Nanobody variants against an NlpC/P60 domain-containing protein

The target was an NlpC/P60 domain-containing protein: MRLTLNNLVGTPWKELPCWELVVEVYKRAGIQLEPYATYWPDMNSPWHEVKEPEVGDIIVMNLYGNNADHIAVYVGEGKMIHSTEYAGVCIVPIDRLRKRILGVYRHKEAQND

The starting binder was a nanobody: EVQLLESGGGLVQPGGSLRLSCAASGFTSSLYLESWVRQAPGKGPEWVSGIRYYDGSTYYADSVKGRFTISRDNSKNTLYLQMNSLRAEDTAVYYCARLPPFLPDSDSRLNYRGQGTLVTVSS

Structure prediction before any mutation:
């Protein structure tokens, strides 16, 4: 999956919260994400769990002490792009938050590339 | 710790109205779609409606559009479902839930839901 990340870093969180960042990244890659899990809980999710991240995979986290409450996109070289209320959109090493990671997931359309 | 408590169910005649409430404790996240899900006897769960915490956007299943209204009182951390023009096919147990935009664990029933509240619509 090829990513276009131009002008994303530095975007305030109020303009681009964590999920909306994922939607924008995927839109730039030509994949229209459904805004919500209308397939929940019927198991027709377009996402499947993977063990090793590849570019474009989403990284699901427990950042704030809830269940799955935060999300990022893997951008290669051990780094992820995410948006937090404090910092807005930024790219950070995944190792910085590794103990917060609940799982890594790949979109079915990204596999078809 | 997250706790969700549904209330407001009951027996109502077709064409009637009911308001469900979901009191929540423990967390708020912009990731989740705060939702109502229902399960009729002998059927699988059906997503009914959702609301985004951070901007208040609302979403509805086609089966309930124009009849149900979802809302949230942020000061009370409480989710509501106003149900009007009720029909027999709306009979179900109604759960409030926190739904991510994806479903990574297909074995879970709804990790963030309460016991549910029964709505019975019969003449």

The site included the target's C18, W19 and E20, a stretch from P35 to W40, a loop from N66 to A68, and strand residues such as W47, I58, V60, D69, H70, I71 and Y105. Numbering is sequential along each chain and follows no antibody scheme, and every swap was in the binder. All structures and outcomes were computed, not measured.

The first design combined F27→V, Y32→H, L99→A and S106→D. Originally F27 lay against target N66, Y32 hydrogen-bonded to the backbone of target A68, L99 rested on target W40, and S106 grazed target M43. Predicted affinity was level with the start. H32 kept the hydrogen bond and V27 bonded through its backbone to target N66, while A99 and D106 had no steady partner. New contacts elsewhere, with target W19 and A37, may have offset the lost packing.

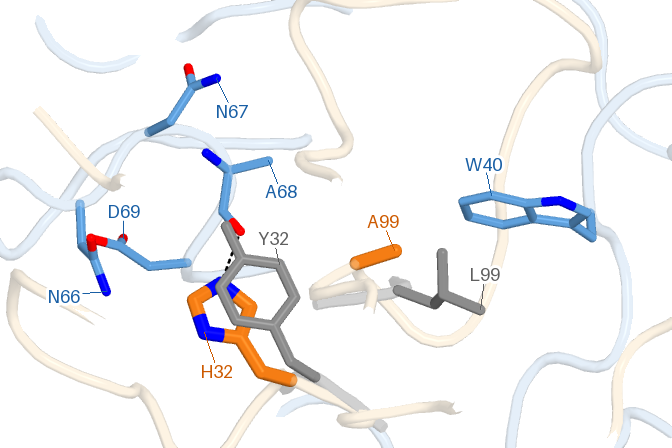
Y32→H and L99→A near target W40 and A68, with old side chains gray, new ones orange and target residues blue. Each close-up shows one of several predicted models, with close polar atoms joined by dashes; the text goes by what most predictions agree on, which may be fewer bonds.

Y112→Q replaced a CDR3 ring that leaned on target N67. Following this swap, the target was expected to be bound about as well as by the start. Glutamine only brushed N67, and binder L110 picked up target A68, so the ring seemed dispensable.

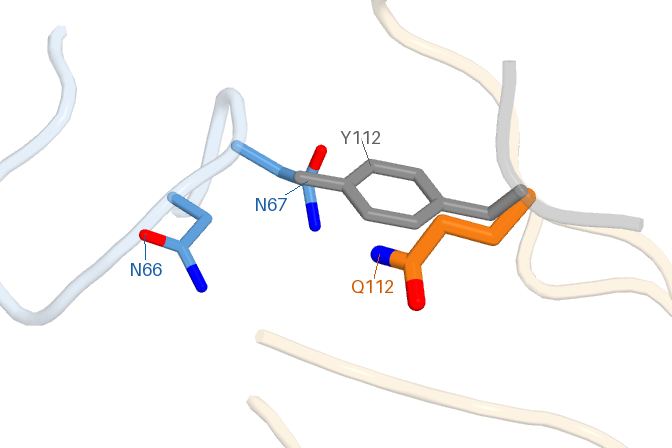
Y112→Q beside target N66 and N67.

L31→D changed a CDR1 leucine seated among target C18, D69, H70 and I71. Modelled with the target, the variant seemed a weaker binder. It could not be placed reliably, so its contacts were unknown, but putting a negative charge in a partly nonpolar pocket beside target D69 was a plausible cost.

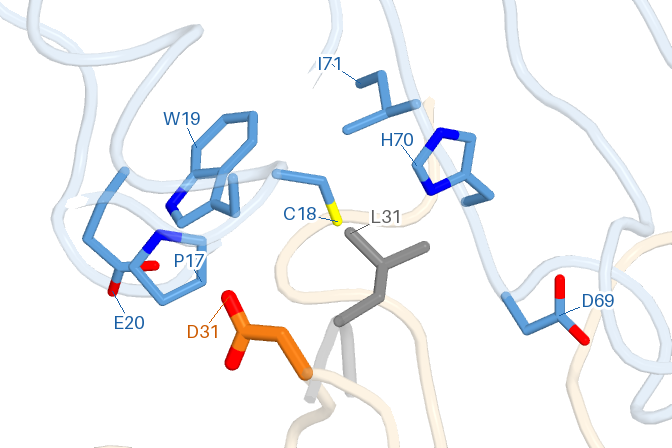
L31→D with target C18, D69, H70 and I71.

L99→F enlarged the CDR3 residue resting on target W40. The variant was predicted to bind about as well as the start. Phenylalanine kept that contact and also reached target A37, but the extra packing apparently counted for little.

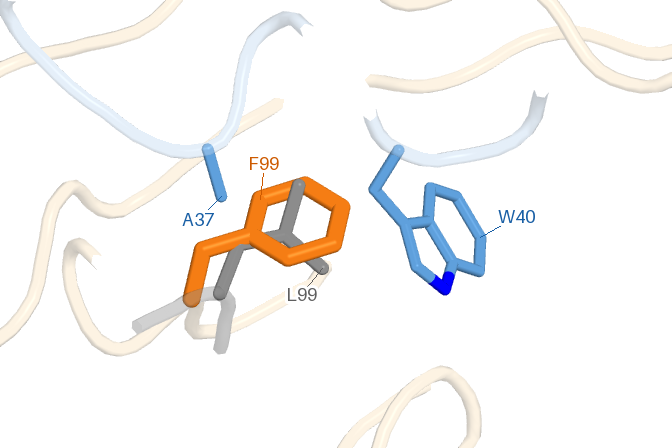
L99→F beside target A37 and W40.

L99→V shortened the same leucine on target W40. Computed affinity was essentially unchanged. Valine touched target A37 instead, and binder L103 met target Y39, suggesting that position 99 accepted nonpolar side chains of several sizes.

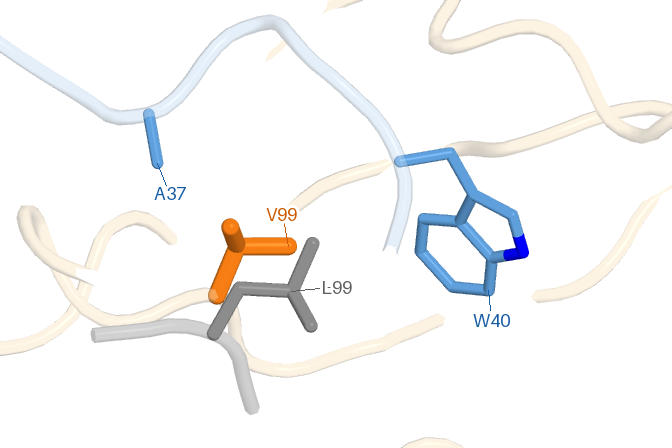
L99→V beside target A37 and W40.

S29→R replaced a CDR1 serine that sat against target D69 and hydrogen-bonded to its backbone. After the swap, the target was expected to be bound less well. No dependable pose emerged. Arginine may have been too long for this close approach, despite carrying the opposite charge to the aspartate.

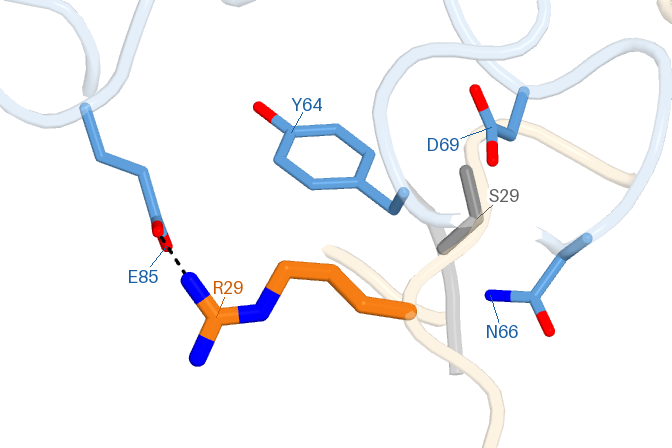
S29→R near target Y64, N66, D69 and E85.

F102→L altered the CDR3 residue lying on target W47, I58, V60 and I71. In the modelled complex it seemed no different as a binder, and the start remained the best design so far. Leucine covered much the same hydrophobic patch, exchanging target I71 for Y105, and formed a backbone hydrogen bond with target A37. Binder S29 and R52 lost hydrogen bonds, so gains and losses may have cancelled.

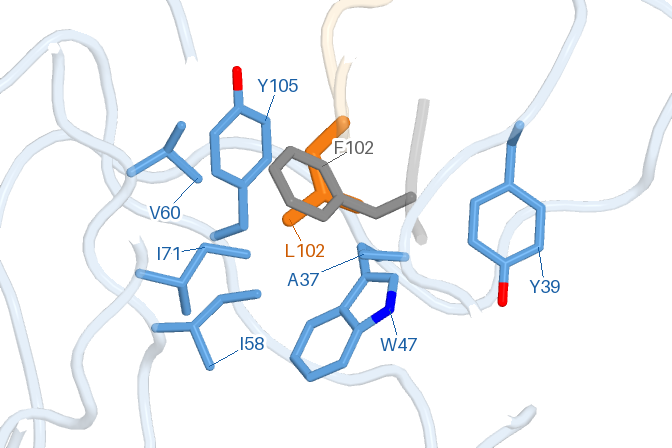
F102→L among target W47, I58, V60, I71 and Y105.

R52→L, P100→L, P104→L and D105→P came together. R52 in CDR2 had formed a salt bridge with target E20 and both touched and hydrogen-bonded to target Y36. In CDR3, P100 had grazed target A37, P104 had rested on target Y105, and D105 had lacked a steady partner. The variant was predicted to bind better and became the best design so far.

In a shifted pose, L52 still touched target Y36, L100 met target A68, L104 lay along target M43, N44 and S45, and P105 sat on target W40. Binder R109 gained a salt bridge with target E49, and binder L103 reached target Y105. Broader CDR3 contact probably outweighed the lost bridge to target E20, though no single swap could be credited.

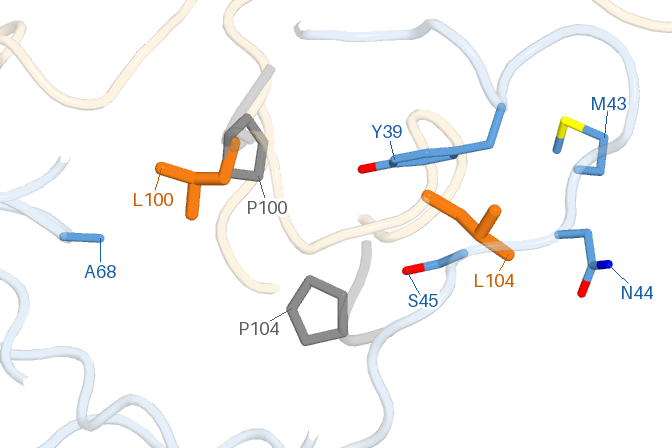
P104→L and P100→L near target M43, N44, S45 and A68, with the old binder laid onto the new pose.

On this background, L31→W replaced the leucine that contacted target C18, D69, H70 and I71 and now bonded through its backbone to target Y36. Predicted affinity fell sharply. The pose moved, tryptophan lay against target W13, C18 and Y64, and binder F102 and L103 left target Y105. The ring was probably too bulky for the leucine's pocket.

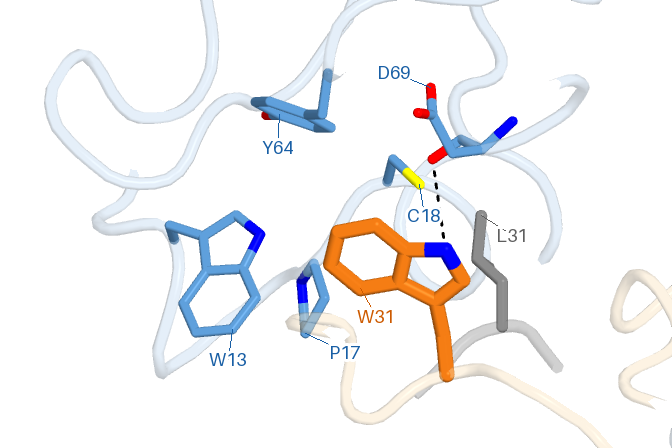
L31→W near target W13, C18 and Y64, with the old binder laid onto the new pose.

L31→H and Y112→Q changed that pocket leucine and the tyrosine that touched and hydrogen-bonded to target N67. With both swaps, the target was expected to be bound far less well than by the best design so far. The binder shifted, leaving H31 on target W13 and C18, away from I71, and Q112 skimming target N66 and N67. Since Y112→Q had been neutral on the starting background, the polar histidine ring was the likelier cause.

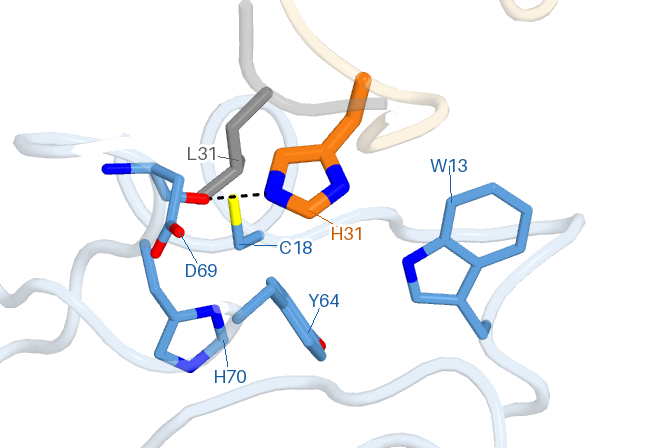
L31→H near target W13, C18 and H70, with the old binder laid onto the new pose.

L31→H was next paired with P101→H. The leucine had filled its pocket, while the proline had lain against target W19 and Y36 with a backbone hydrogen bond to target Y39. As modelled, this seemed a far weaker binder, and its placement was uncertain. Polar rings may have suited these nonpolar contacts poorly, but their effects could not be separated.

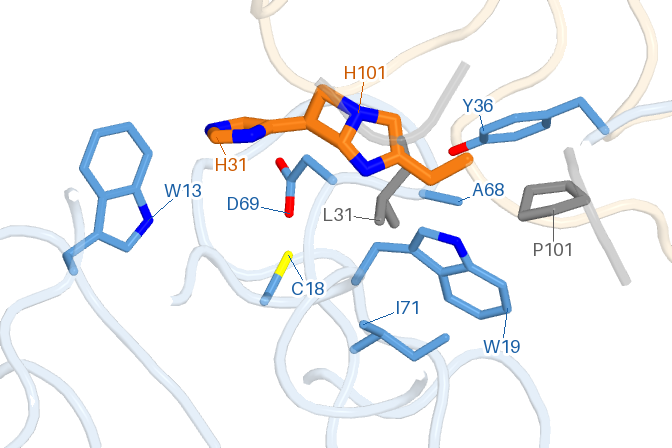
L31→H and P101→H near target C18, W19, Y36 and I71, with the variant laid onto the earlier design's pose.

L31→V and L52→V shortened the leucine in the pocket by target C18 and the one on target Y36. The variant was predicted to bind far worse. In a shifted pose V52 kept its partner, whereas V31 held target D69 and I71 but lost C18 and H70. An underfilled pocket was a reasonable explanation, although neither swap was tried alone.

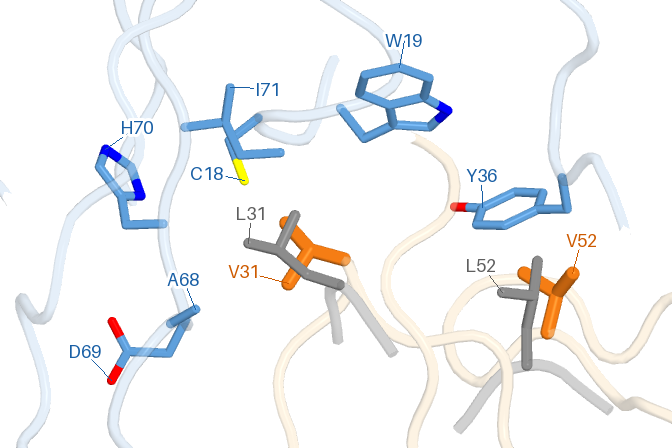
L31→V and L52→V near target C18, Y36, D69 and I71.

L104→P returned proline to the position lying along target M43, N44 and S45. Predicted affinity rose, making this the best design so far. The pose shifted and P104 met target Y36, which binder L52 and P101 released. Binder L33 gained target P35, while binder W47 and Y59 gained target T38. Proline may have stiffened CDR3 in a shape suited to this stretch, and the earlier gain evidently had not required L104.

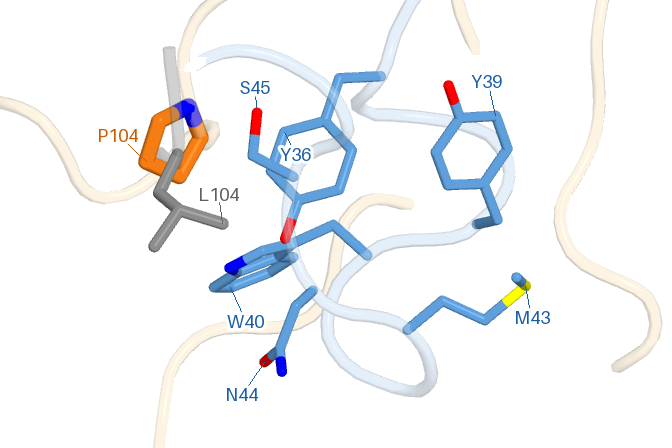
L104→P near target Y36, W40 and M43.

L31→I and L110→F were then combined. L31 had been touching target W19, D69, H70 and I71, and L110 target A68. Following these swaps, the target was expected to be bound better, and both were carried forward. I31 contacted target C18, D69, H70 and I71, while F110 spread over target N67, A68 and L102. Binder L52 and F102 gained target W19, and binder R109 regained its salt bridge with target E49. A snug isoleucine, a broader aromatic surface or both may have helped.

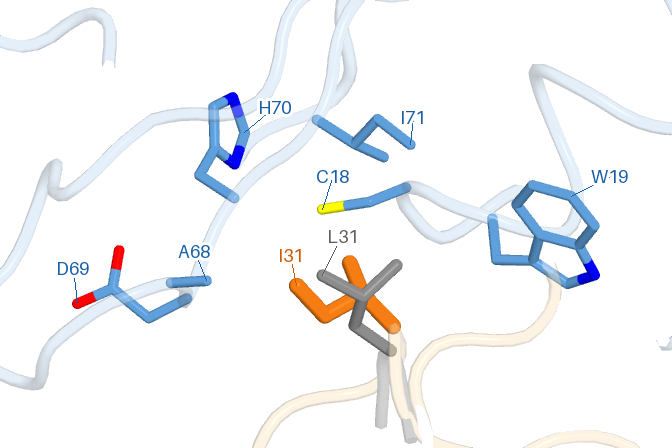
L31→I among target C18, W19, D69, H70 and I71.

S30→T added a methyl group to a CDR1 serine in glancing contact with target W13 and P17 through E20. Modelled in complex, it seemed no different from the best design so far and was not kept. Threonine settled against target W13, apparently too modest a contact to matter.

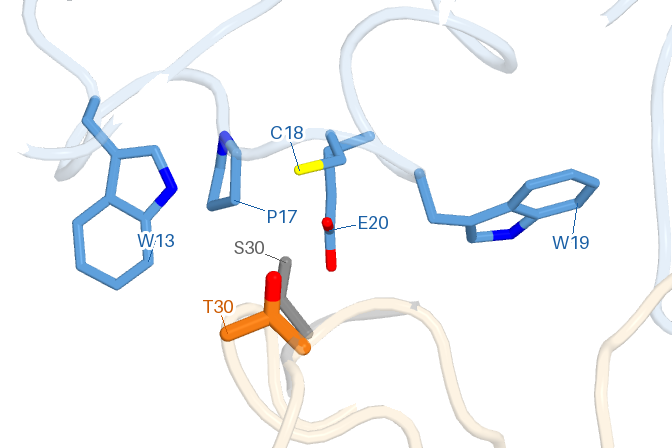
S30→T near target W13, P17 and E20.

I31→D replaced the isoleucine held among target C18, D69, H70 and I71. The variant was predicted to bind far worse. The pose shifted, with aspartate against target P17 and near the like charge of target E20, while binder F27 and S29 lost target D69. As with L31→D, an acid seemed ill suited to a pocket flanked by acidic residues.

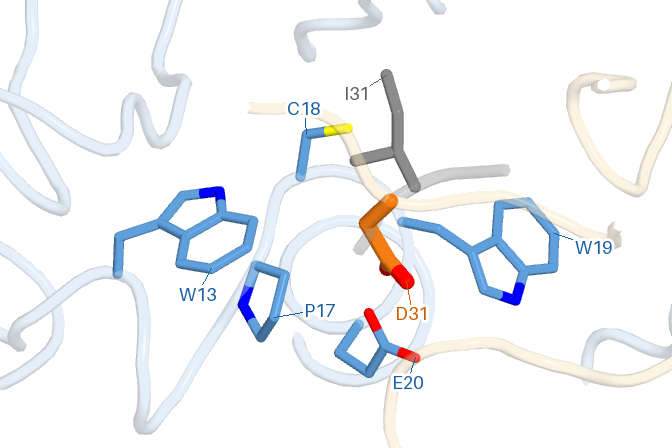
I31→D near target P17 and E20, with the old binder laid onto the new pose.

The best design overall, predicted to bind far better than the start, carried L31→I, R52→L, P100→L, D105→P and L110→F: EVQLLESGGGLVQPGGSLRLSCAASGFTSSIYLESWVRQAPGKGPEWVSGILYYDGSTYYADSVKGRFTISRDNSKNTLYLQMNSLRAEDTAVYYCARLLPFLPPSDSRFNYRGQGTLVTVSS

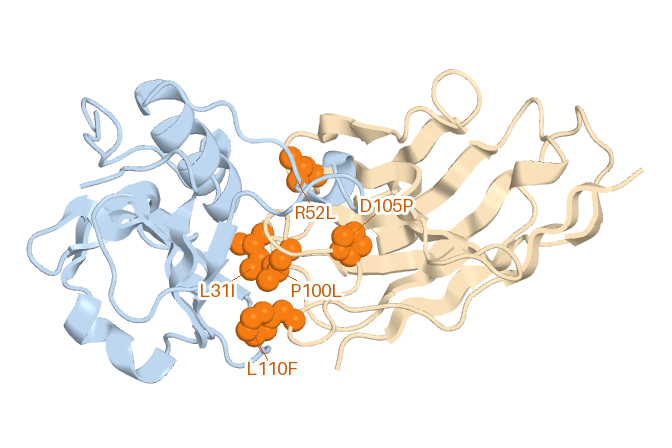
The whole final complex, with the target pale blue, the binder pale orange and side chains that differ from the start as orange spheres.

The predictions favored leucine or isoleucine at binder position 31, filling the pocket at target C18, D69, H70 and I71, with a small serine at 29 bonding to the target backbone nearby. In CDR3 they favored a largely nonpolar face: prolines at 101, 104 and 105 against target W19 and the P35 to W40 stretch, and a hydrophobic residue at 102 on target W47, I58 and V60. Binder R109 added a salt bridge to target E49. Proline at 104 was supported by a single swap, whereas binder I31, L52, L100, P105 and F110 were favored only in combination. Binder positions 30, 99 and 112 tolerated the single swaps tried. The predictions disfavored arginine at 29 and aspartate or tryptophan at 31, along with the combinations that put histidine or valine at 31 or histidine at 101.